Researcher: The target is an NlpC/P60 family protein from Actinomycetes, with this sequence: MASPAQGTTLTRAEKVRHAYRIARNQLGDPYRYGAAGPRAFDCSGLSYYSYHRAGFWRLPRTSSRQARFARHIHRSRMRLGDLVFFYGGGGVYHVAMFAGWHNGHRIIIHSPHPGARVRRERIWTQNWFAGTLR

The starting antibody Fv, with heavy (HC) and light (LC) chains each numbered sequentially, is: VH: EVQLVESGPGLVQPSQSLSITCTVSGFSHDKYVDHWVRQSPGKGLEWLGVINYDDDVSYNAAFISRLSITKDNSKSQVFFKMNSLQPNDTAVYYCDRRDLVSRGEKYWGQGTLVTVSA VL: DVLMTQSPLSLPVSLGDQASISCRSSQTLLDPFGHSMLEWYLQKPGQSPKLLIYKAPNRAYGVPDRFSGSGSGTDFTLKISRVEAEDLGVYYCFQPVHSPQTFGGGTKLEIK

Structure prediction before any mutation:
């Protein structure tokens, strides 16, 4: 098991930042439906893998269940690694991790779709909300 | 059971303002968005705007100069205000809530007819 | 604004028939995550609209499997394999991707 031991002094905020660094290490890994690592991911598989390895053992597997599980926070309070949930007619259908700002645009890291790789990109829609495990 | 109830004036004079209150009951979490939609005779459905739990709004640009959507989470109410009504604003006005963390659940009010007199 | 064009405008059927309704958008509804973000609604007489289909092929909760959605990008189809009396009403397609969000003009499914 590669996750930190429960006896560490890490706060929840520090664990979320660690999850972000784990996800960053997956840049370039291919998308695969149903995968949660170590070298291929679907959208929620990336967040699942990253958060579990950072010590959040109870994060659920699917994006909609992750959205239910995470605490809703205002967009302005996101920190690196916080979850970005995209939604449509059926509710949440995609999850990414907040990766900071670039030229005034919010950046995410995610595993977007078949044929793509884990990458950074700008949020392009208003149809999202933020969640945290901090 | 989730219920949405629109409460509006029924009849409005031209150039006056329309105010509708959508009251939500039976809903117990903060992961949702509320839409306003109207349906005019013969014209079908028009999306007017959306507000989320955190008061972020997005309006249909055709209405943005005269439309305001706000809410009071403590009362579970969403407020729709539209200024400068004309006869072609006669429609049934709906609020609907999209549950973002359930599978395909979308709750509509019964709608309220607003007639703008000629 | 994204124009949503439905055809036919009226579709008379007999009960038990297959029905097919078309929707075309003036811009792609494919999002950067690979989903075609097209919804279908049914409005029965005297009722509020009800979501049937989201993300093009996905049935909403409680929607019978005789309803199926297909298509991607700009061209979409709703099929009803065996029309029942409870299926009568007006069908609307809807896109939530581009602002303003827009509905199609409707297709009335009615008895011959």
């Amino acid at each position: 098991m590669a996750s930190p031991a429960q006896g560490t002094t890490l706060t929840r905020a520090e664990k979320v930042r660690h999850a972000y660094r784990i996800a960053r290490n997956q840049l370039g890994d291919p998308y695969r439906y149903g995968a949660a690592g170590p070298r291929a991911f679907d959208c929620s598989g990336l967040s699942y893998y990253s958060y579990h390895r950072a010590g959040f053992w109870r994060l659920p597997r699917t994006s909609s269940r992750q959205a239910r599980f995470a605490r809703h926070i205002h967009r302005s309070r996101m920190r690196l690694g916080d979850l970005v949930f995209f939604y449509g007619g059926g509710g949440v259908y995609h999850v990414a991790m907040f990766a900071g700002w670039h030229n005034g645009h919010r950046i995410i890291i995610h595993s977007p779709h078949p044929g793509a790789r884990v990458r950074r990109e700008r949020i392009w829609t208003q149809n999202w909300f933020a969640g945290t495990l901090r | 059971e989730v219920q949405l109830v629109e409460s509006g004036p029924g009849l409005v004079q031209p150039s006056q303002s329309l105010s509708i209150t959508c009251t939500v009951s039976g809903f117990s979490h903060d992961k949702y968005v509320d839409h306003w939609v109207r349906q005019s005779p013969g014209k079908g459905l028009e999306w007017l705007g959306v507000i989320n739990y955190d008061d972020d709004v997005s309006y249909n640009a055709a209405f943005i100069s005269r439309l305001s959507i706000t809410k009071d989470n403590s009362k579970s109410q969403v407020f729709f205000k539209m200024n400068s009504l004309q006869p072609n604003d006669t429609a049934v006005y709906y609020c609907d809530r999209r549950d973002l963390v359930s599978r395909g659940e979308k709750y509509w009010g019964q709608g309220t007819l607003v007639t703008v007199s000629a | 604004d994204v124009l949503m064009t439905q055809s036919p405008l009226s579709l008379p059927v007999s009960l038990g028939d297959q029905a097919s309704i078309s929707c075309r958008s003036s811009q792609t509804l494919l999002d950067p995550f690979g989903h075609s973000m097209l919804e279908w609604y049914l409005q029965k007489p005297g009722q509020s609209p009800k979501l049937l289909i989201y993300k093009a092929p996905n049935r909403a909760y409680g929607v019978p499997d005789r309803f199926s959605g297909s298509g991607s990008g700009t061209d979409f189809t709703l099929k009803i394999s065996r029309v029942e009396a409870e299926d009568l009403g007006v069908y609307y397609c809807f896109q939530p991707v581009h602002s303003p969000q827009t509905f199609g003009g409707g297709t009335k499914l009615e008895i011959k």

Modeller: Every structure and every effect on binding described here comes from computation, not from experiment.

Researcher: The first candidate is HC V33F, in CDR-H1. The valine rests against target Y87. What happens?

Modeller: The modelled interface deteriorates sharply. Phenylalanine keeps the Y87 contact and also reaches target F129, but the ring is probably too bulky for this space. The starting design remains the reference.

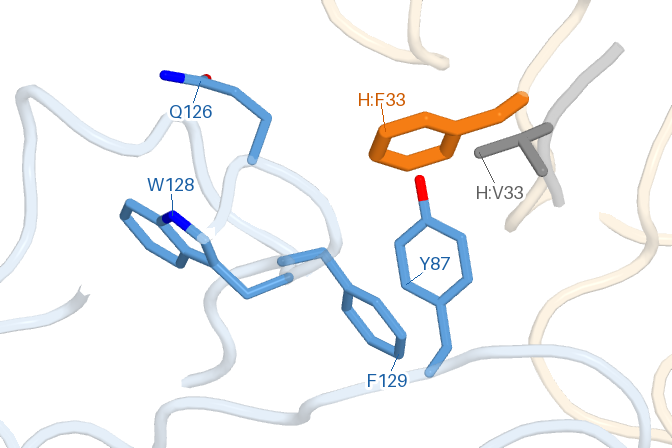
HC V33F near target Y87 and F129, with the old side chain gray, the new one orange and target residues blue. The close-ups each come from a single predicted structure, whose polar contacts are dashed; the description keeps to bonds found in a majority of the models.

Researcher: What about HC K31W? This CDR-H1 lysine hydrogen-bonds to the backbone of target A67, R68 and A70, and leans on F129.

Modeller: It is predicted to be very harmful. Tryptophan lies against target H72 and F129, but the lysine's hydrogen bonds disappear, as does the bond from HC D30 to H72. The lysine's positive tip likely suits the exposed carbonyls where a target helix ends.

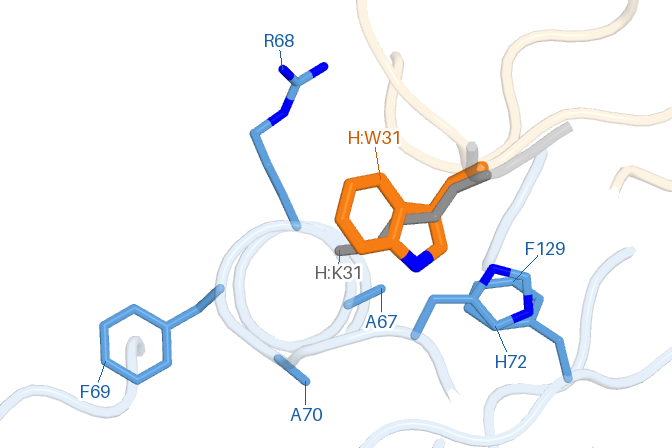
HC K31W with target A67, R68, A70, H72 and F129.

Researcher: In CDR-L1, LC G34 only grazes target H113. How does LC G34R fare?

Modeller: The modelled interaction gets stronger, so this becomes the reference. Arginine settles against H113, presumably because its long side chain covers surface that glycine cannot reach.

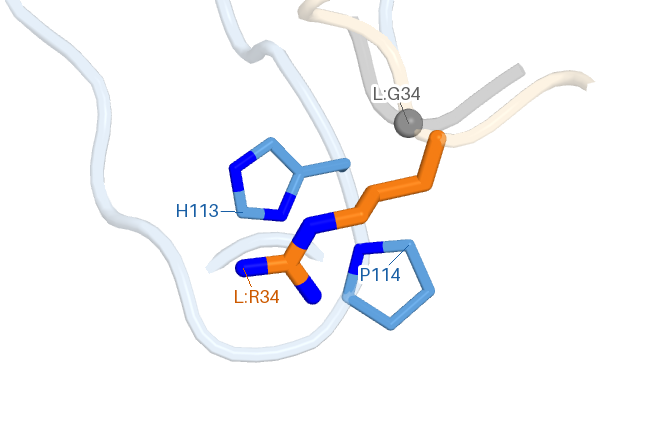
LC G34R beside target H113 and P114.

Researcher: Next door, LC F33 nestles among target F86, Y93, H94 and H110. What does LC F33E do?

Modeller: It is predicted to impair binding. Glutamate hydrogen-bonds to target H94 and touches P112, but gives up F86, Y93 and H110. This ring-lined pocket seems to prefer an aromatic partner to a small charged one.

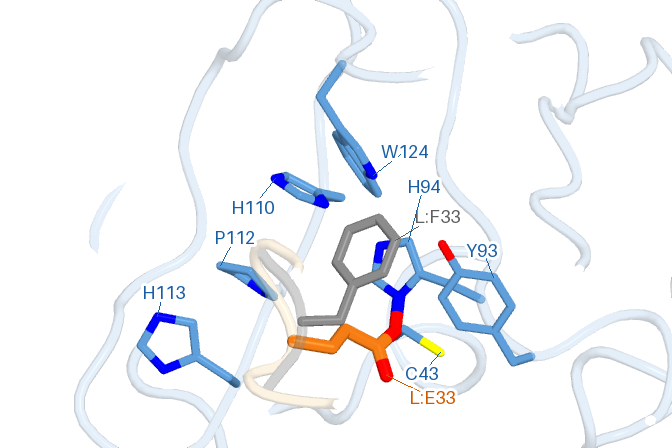
LC F33E among target Y93, H94, H110 and P112.

Researcher: And HC S102Q, in CDR-H3? The serine just brushes target G90 and G91.

Modeller: That is predicted to be harmless, but brings no gain, so the reference stays. Glutamine finds no lasting contact with the target, which suggests this side chain contributes little.

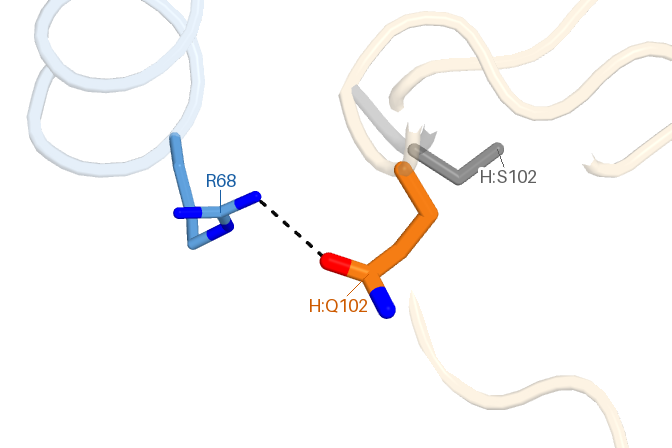
HC S102Q with target R68.

Researcher: Its neighbour HC R103 makes only glancing contact with target G90. What about HC R103Y?

Modeller: This candidate is less likely to bind, by the model. Tyrosine hardly meets G90 either, and HC R98 even gains a hydrogen bond to the backbone of target G89. The contacts don't explain the decline.

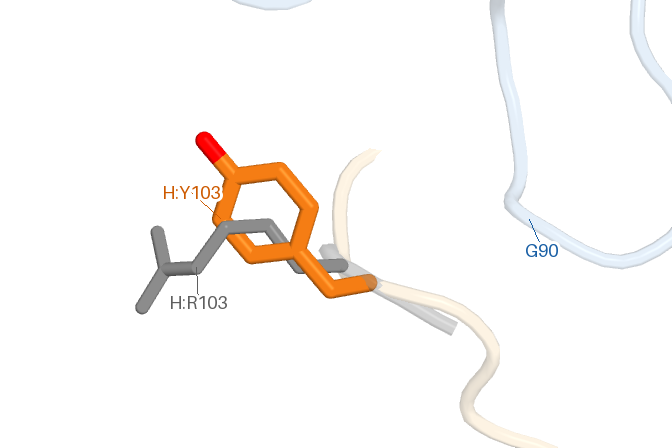
HC R103Y near target G90.

Researcher: Back in CDR-L1, LC D31 sits against target Y93 and hydrogen-bonds to it. How does LC D31L compare?

Modeller: The modelled interaction gets weaker. Leucine touches target W124 instead, and some HC contacts shift. With no polar group it cannot accept a hydrogen bond from Y93, which is the likely cost.

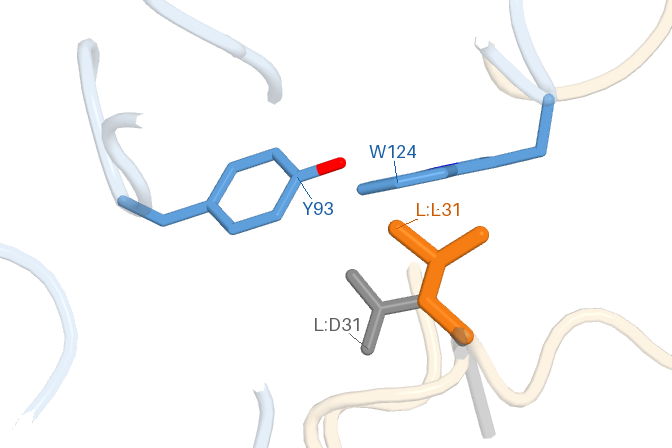
LC D31L with target Y93 and W124.

Researcher: The framework residue LC Y54 lies over target G89 and G90. What follows from LC Y54L?

Modeller: The substitution is predicted to be harmful. Leucine touches the same glycines, so the contacts alone give no clear reason. Perhaps a flat ring covers this bare stretch of backbone better than a branched side chain.

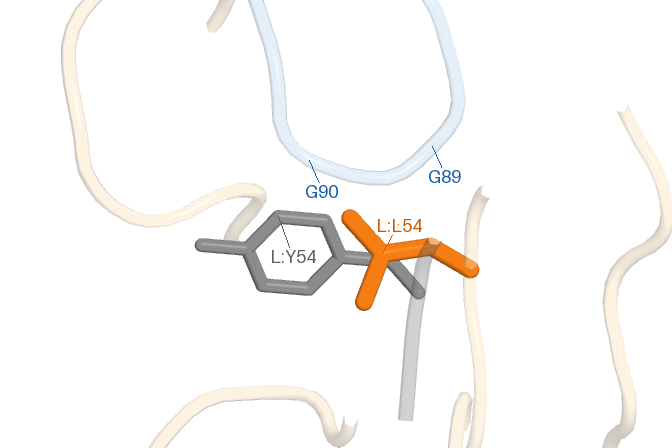
LC Y54L against target G89 and G90.

Researcher: In CDR-H2, HC Y53 leans on target H72. What is the prediction for HC Y53P?

Modeller: The modelled interface improves, and the substitution joins LC G34R in the reference. Proline touches both target H72 and F129. Nearby, HC N52 gains a hydrogen bond to target Y87, while HC D54 trades its bond to H72 for a salt bridge and a hydrogen bond with target R75. The compact, rigid proline may help the loop seat itself.

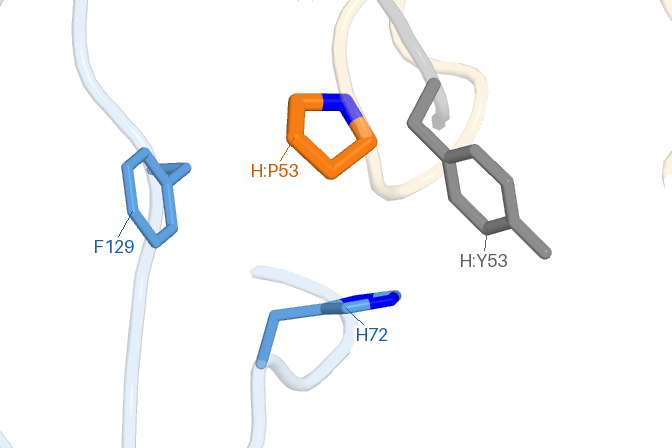
HC Y53P with target H72 and F129.

Researcher: HC L100, in CDR-H3, fits against target Y87 and F129, and its backbone hydrogen-bonds to that of target V92. What about HC L100F?

Modeller: It is predicted to impair binding severely. Phenylalanine touches target Y87, G91, V92 and F129, but the backbone bond is gone, and HC K31 loses its bond to target A67. As at HC position 33, a larger ring probably crowds the Y87 and F129 patch.

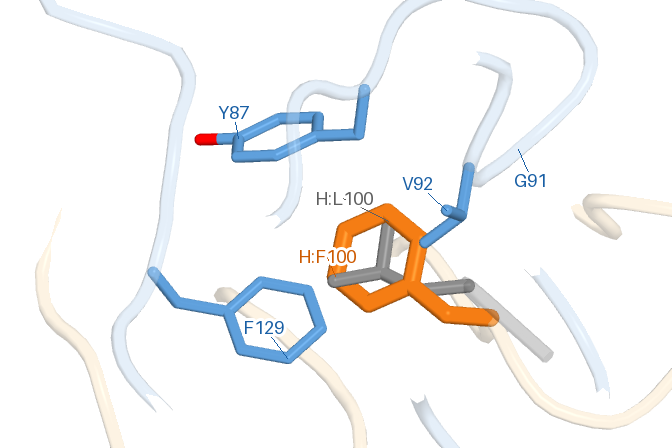
HC L100F among target Y87, G91, V92 and F129.

Researcher: In CDR-L3, the backbone of LC P96 hydrogen-bonds to target N127. Does LC P96V change anything?

Modeller: The modelled interaction is about as strong as before, and the reference keeps proline. Valine makes the same bond, plausibly because it needs only the main chain. LC Q101 loses its own bond to N127 at no evident cost.

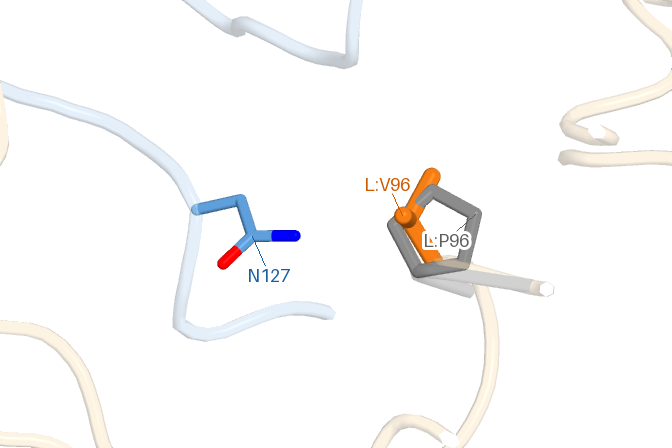
LC P96V beside target N127.

Researcher: Now HC K31S. In the reference, the lysine still bonds to the backbone of target A67, R68 and A70, and touches H72 and F129.

Modeller: That candidate is far less likely to bind, by the model. Serine only skims target A67, R68 and H72, and HC D30 and HC V101 lose hydrogen bonds too. Since a large aromatic and a small polar residue both do badly, lysine's combination of reach and charge appears to matter.

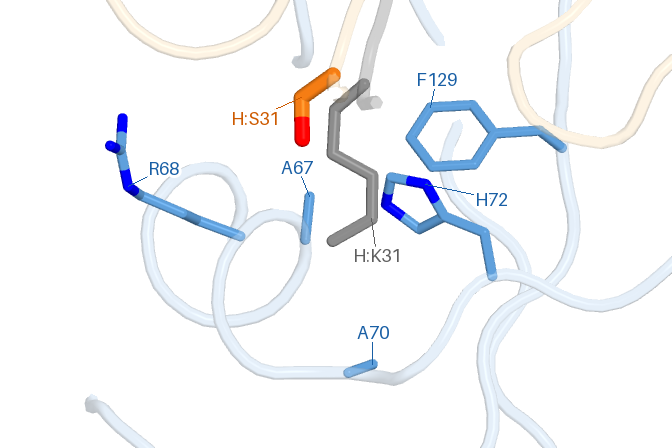
HC K31S with target A67, R68, A70, H72 and F129.

Researcher: HC D56, in CDR-H2, lies against target R75 and forms a salt bridge with it. What about HC D56P?

Modeller: It is predicted to be neutral and is not carried forward. Proline still touches R75, without the salt bridge. HC D54 gains hydrogen bonds to target H72 and H74, which may compensate.

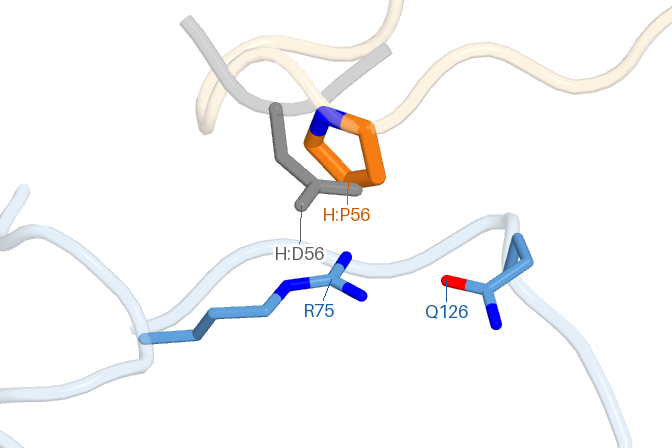
HC D56P near target R75 and Q126.

Researcher: HC D54 itself touches target H74, bonds to the backbone of R75 and pairs with its charge. How does HC D54A fare?

Modeller: It is predicted to be helpful, and enters the reference. Alanine tucks against target H72 and I73, HC N52 switches its hydrogen bond from target Y87 to H72, and HC K31 gains contact with target A67. A small neutral residue may let the loop fit more closely, with HC D56 still there to pair with R75.

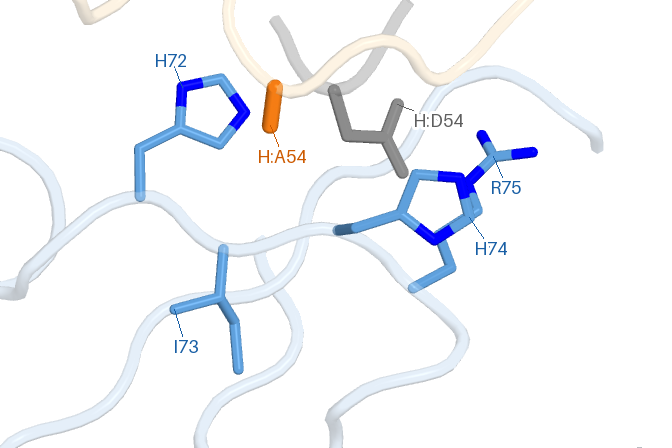
HC D54A with target H72, I73, H74 and R75.

Researcher: So HC N52 now touches target H72 and hydrogen-bonds to it. What does HC N52L do?

Modeller: The modelled interface deteriorates. Leucine contacts target Y87 instead, and HC D30 and HC K31 lose hydrogen bonds to target H72 and A67 respectively. The polar amide probably helps hold both loops in place around H72.

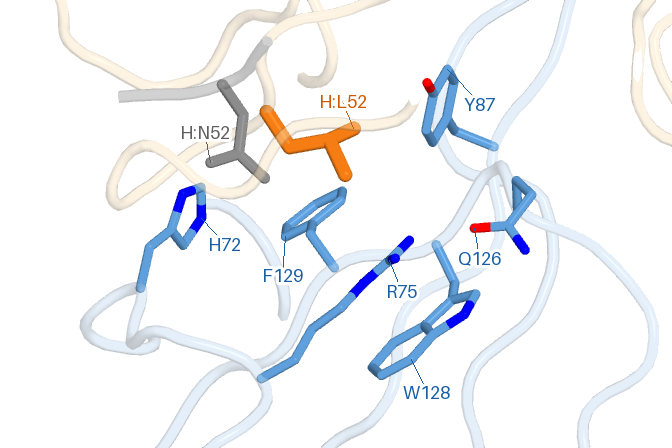
HC N52L among target H72, Y87 and F129.

Researcher: Which design comes out best overall?

Modeller: The one carrying LC G34R + HC Y53P + HC D54A. It is much more likely to bind than the start, by the model, and its interface is predicted with confidence. Its sequence is: VH: EVQLVESGPGLVQPSQSLSITCTVSGFSHDKYVDHWVRQSPGKGLEWLGVINPADDVSYNAAFISRLSITKDNSKSQVFFKMNSLQPNDTAVYYCDRRDLVSRGEKYWGQGTLVTVSA VL: DVLMTQSPLSLPVSLGDQASISCRSSQTLLDPFRHSMLEWYLQKPGQSPKLLIYKAPNRAYGVPDRFSGSGSGTDFTLKISRVEAEDLGVYYCFQPVHSPQTFGGGTKLEIK

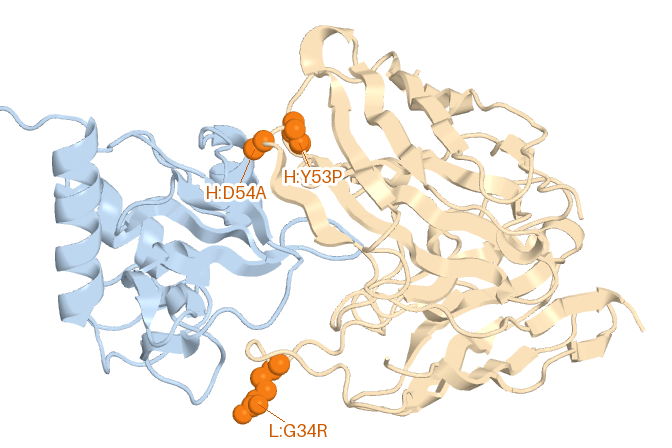
The final complex, with the target pale blue, the binder pale orange and the substituted side chains as orange spheres.

Researcher: What does this target want from a binder?

Modeller: The predictions favor a long, positive side chain at HC K31 for the target backbone from A67 to A70, and modest aliphatic residues at HC V33 and HC L100 against target Y87 and F129. Around target H72, they favor a polar HC N52 followed by compact HC P53 and HC A54.

On the light chain, they favor an aromatic LC F33 in the pocket of target F86, Y93, H94 and H110, a hydrogen-bond acceptor at LC D31 for Y93, a ring at LC Y54 over target G89 and G90, and the reach of LC R34 toward target H113.

HC S102, HC D56 and LC P96 each tolerate the substitution tried, whereas HC R103 is better kept, for unclear reasons. The predictions argue against putting bulky aromatics at HC positions 31, 33 and 100, placing an acid in the aromatic pocket, or swapping the hydrogen bonds of LC D31 and HC N52 for hydrophobic contact.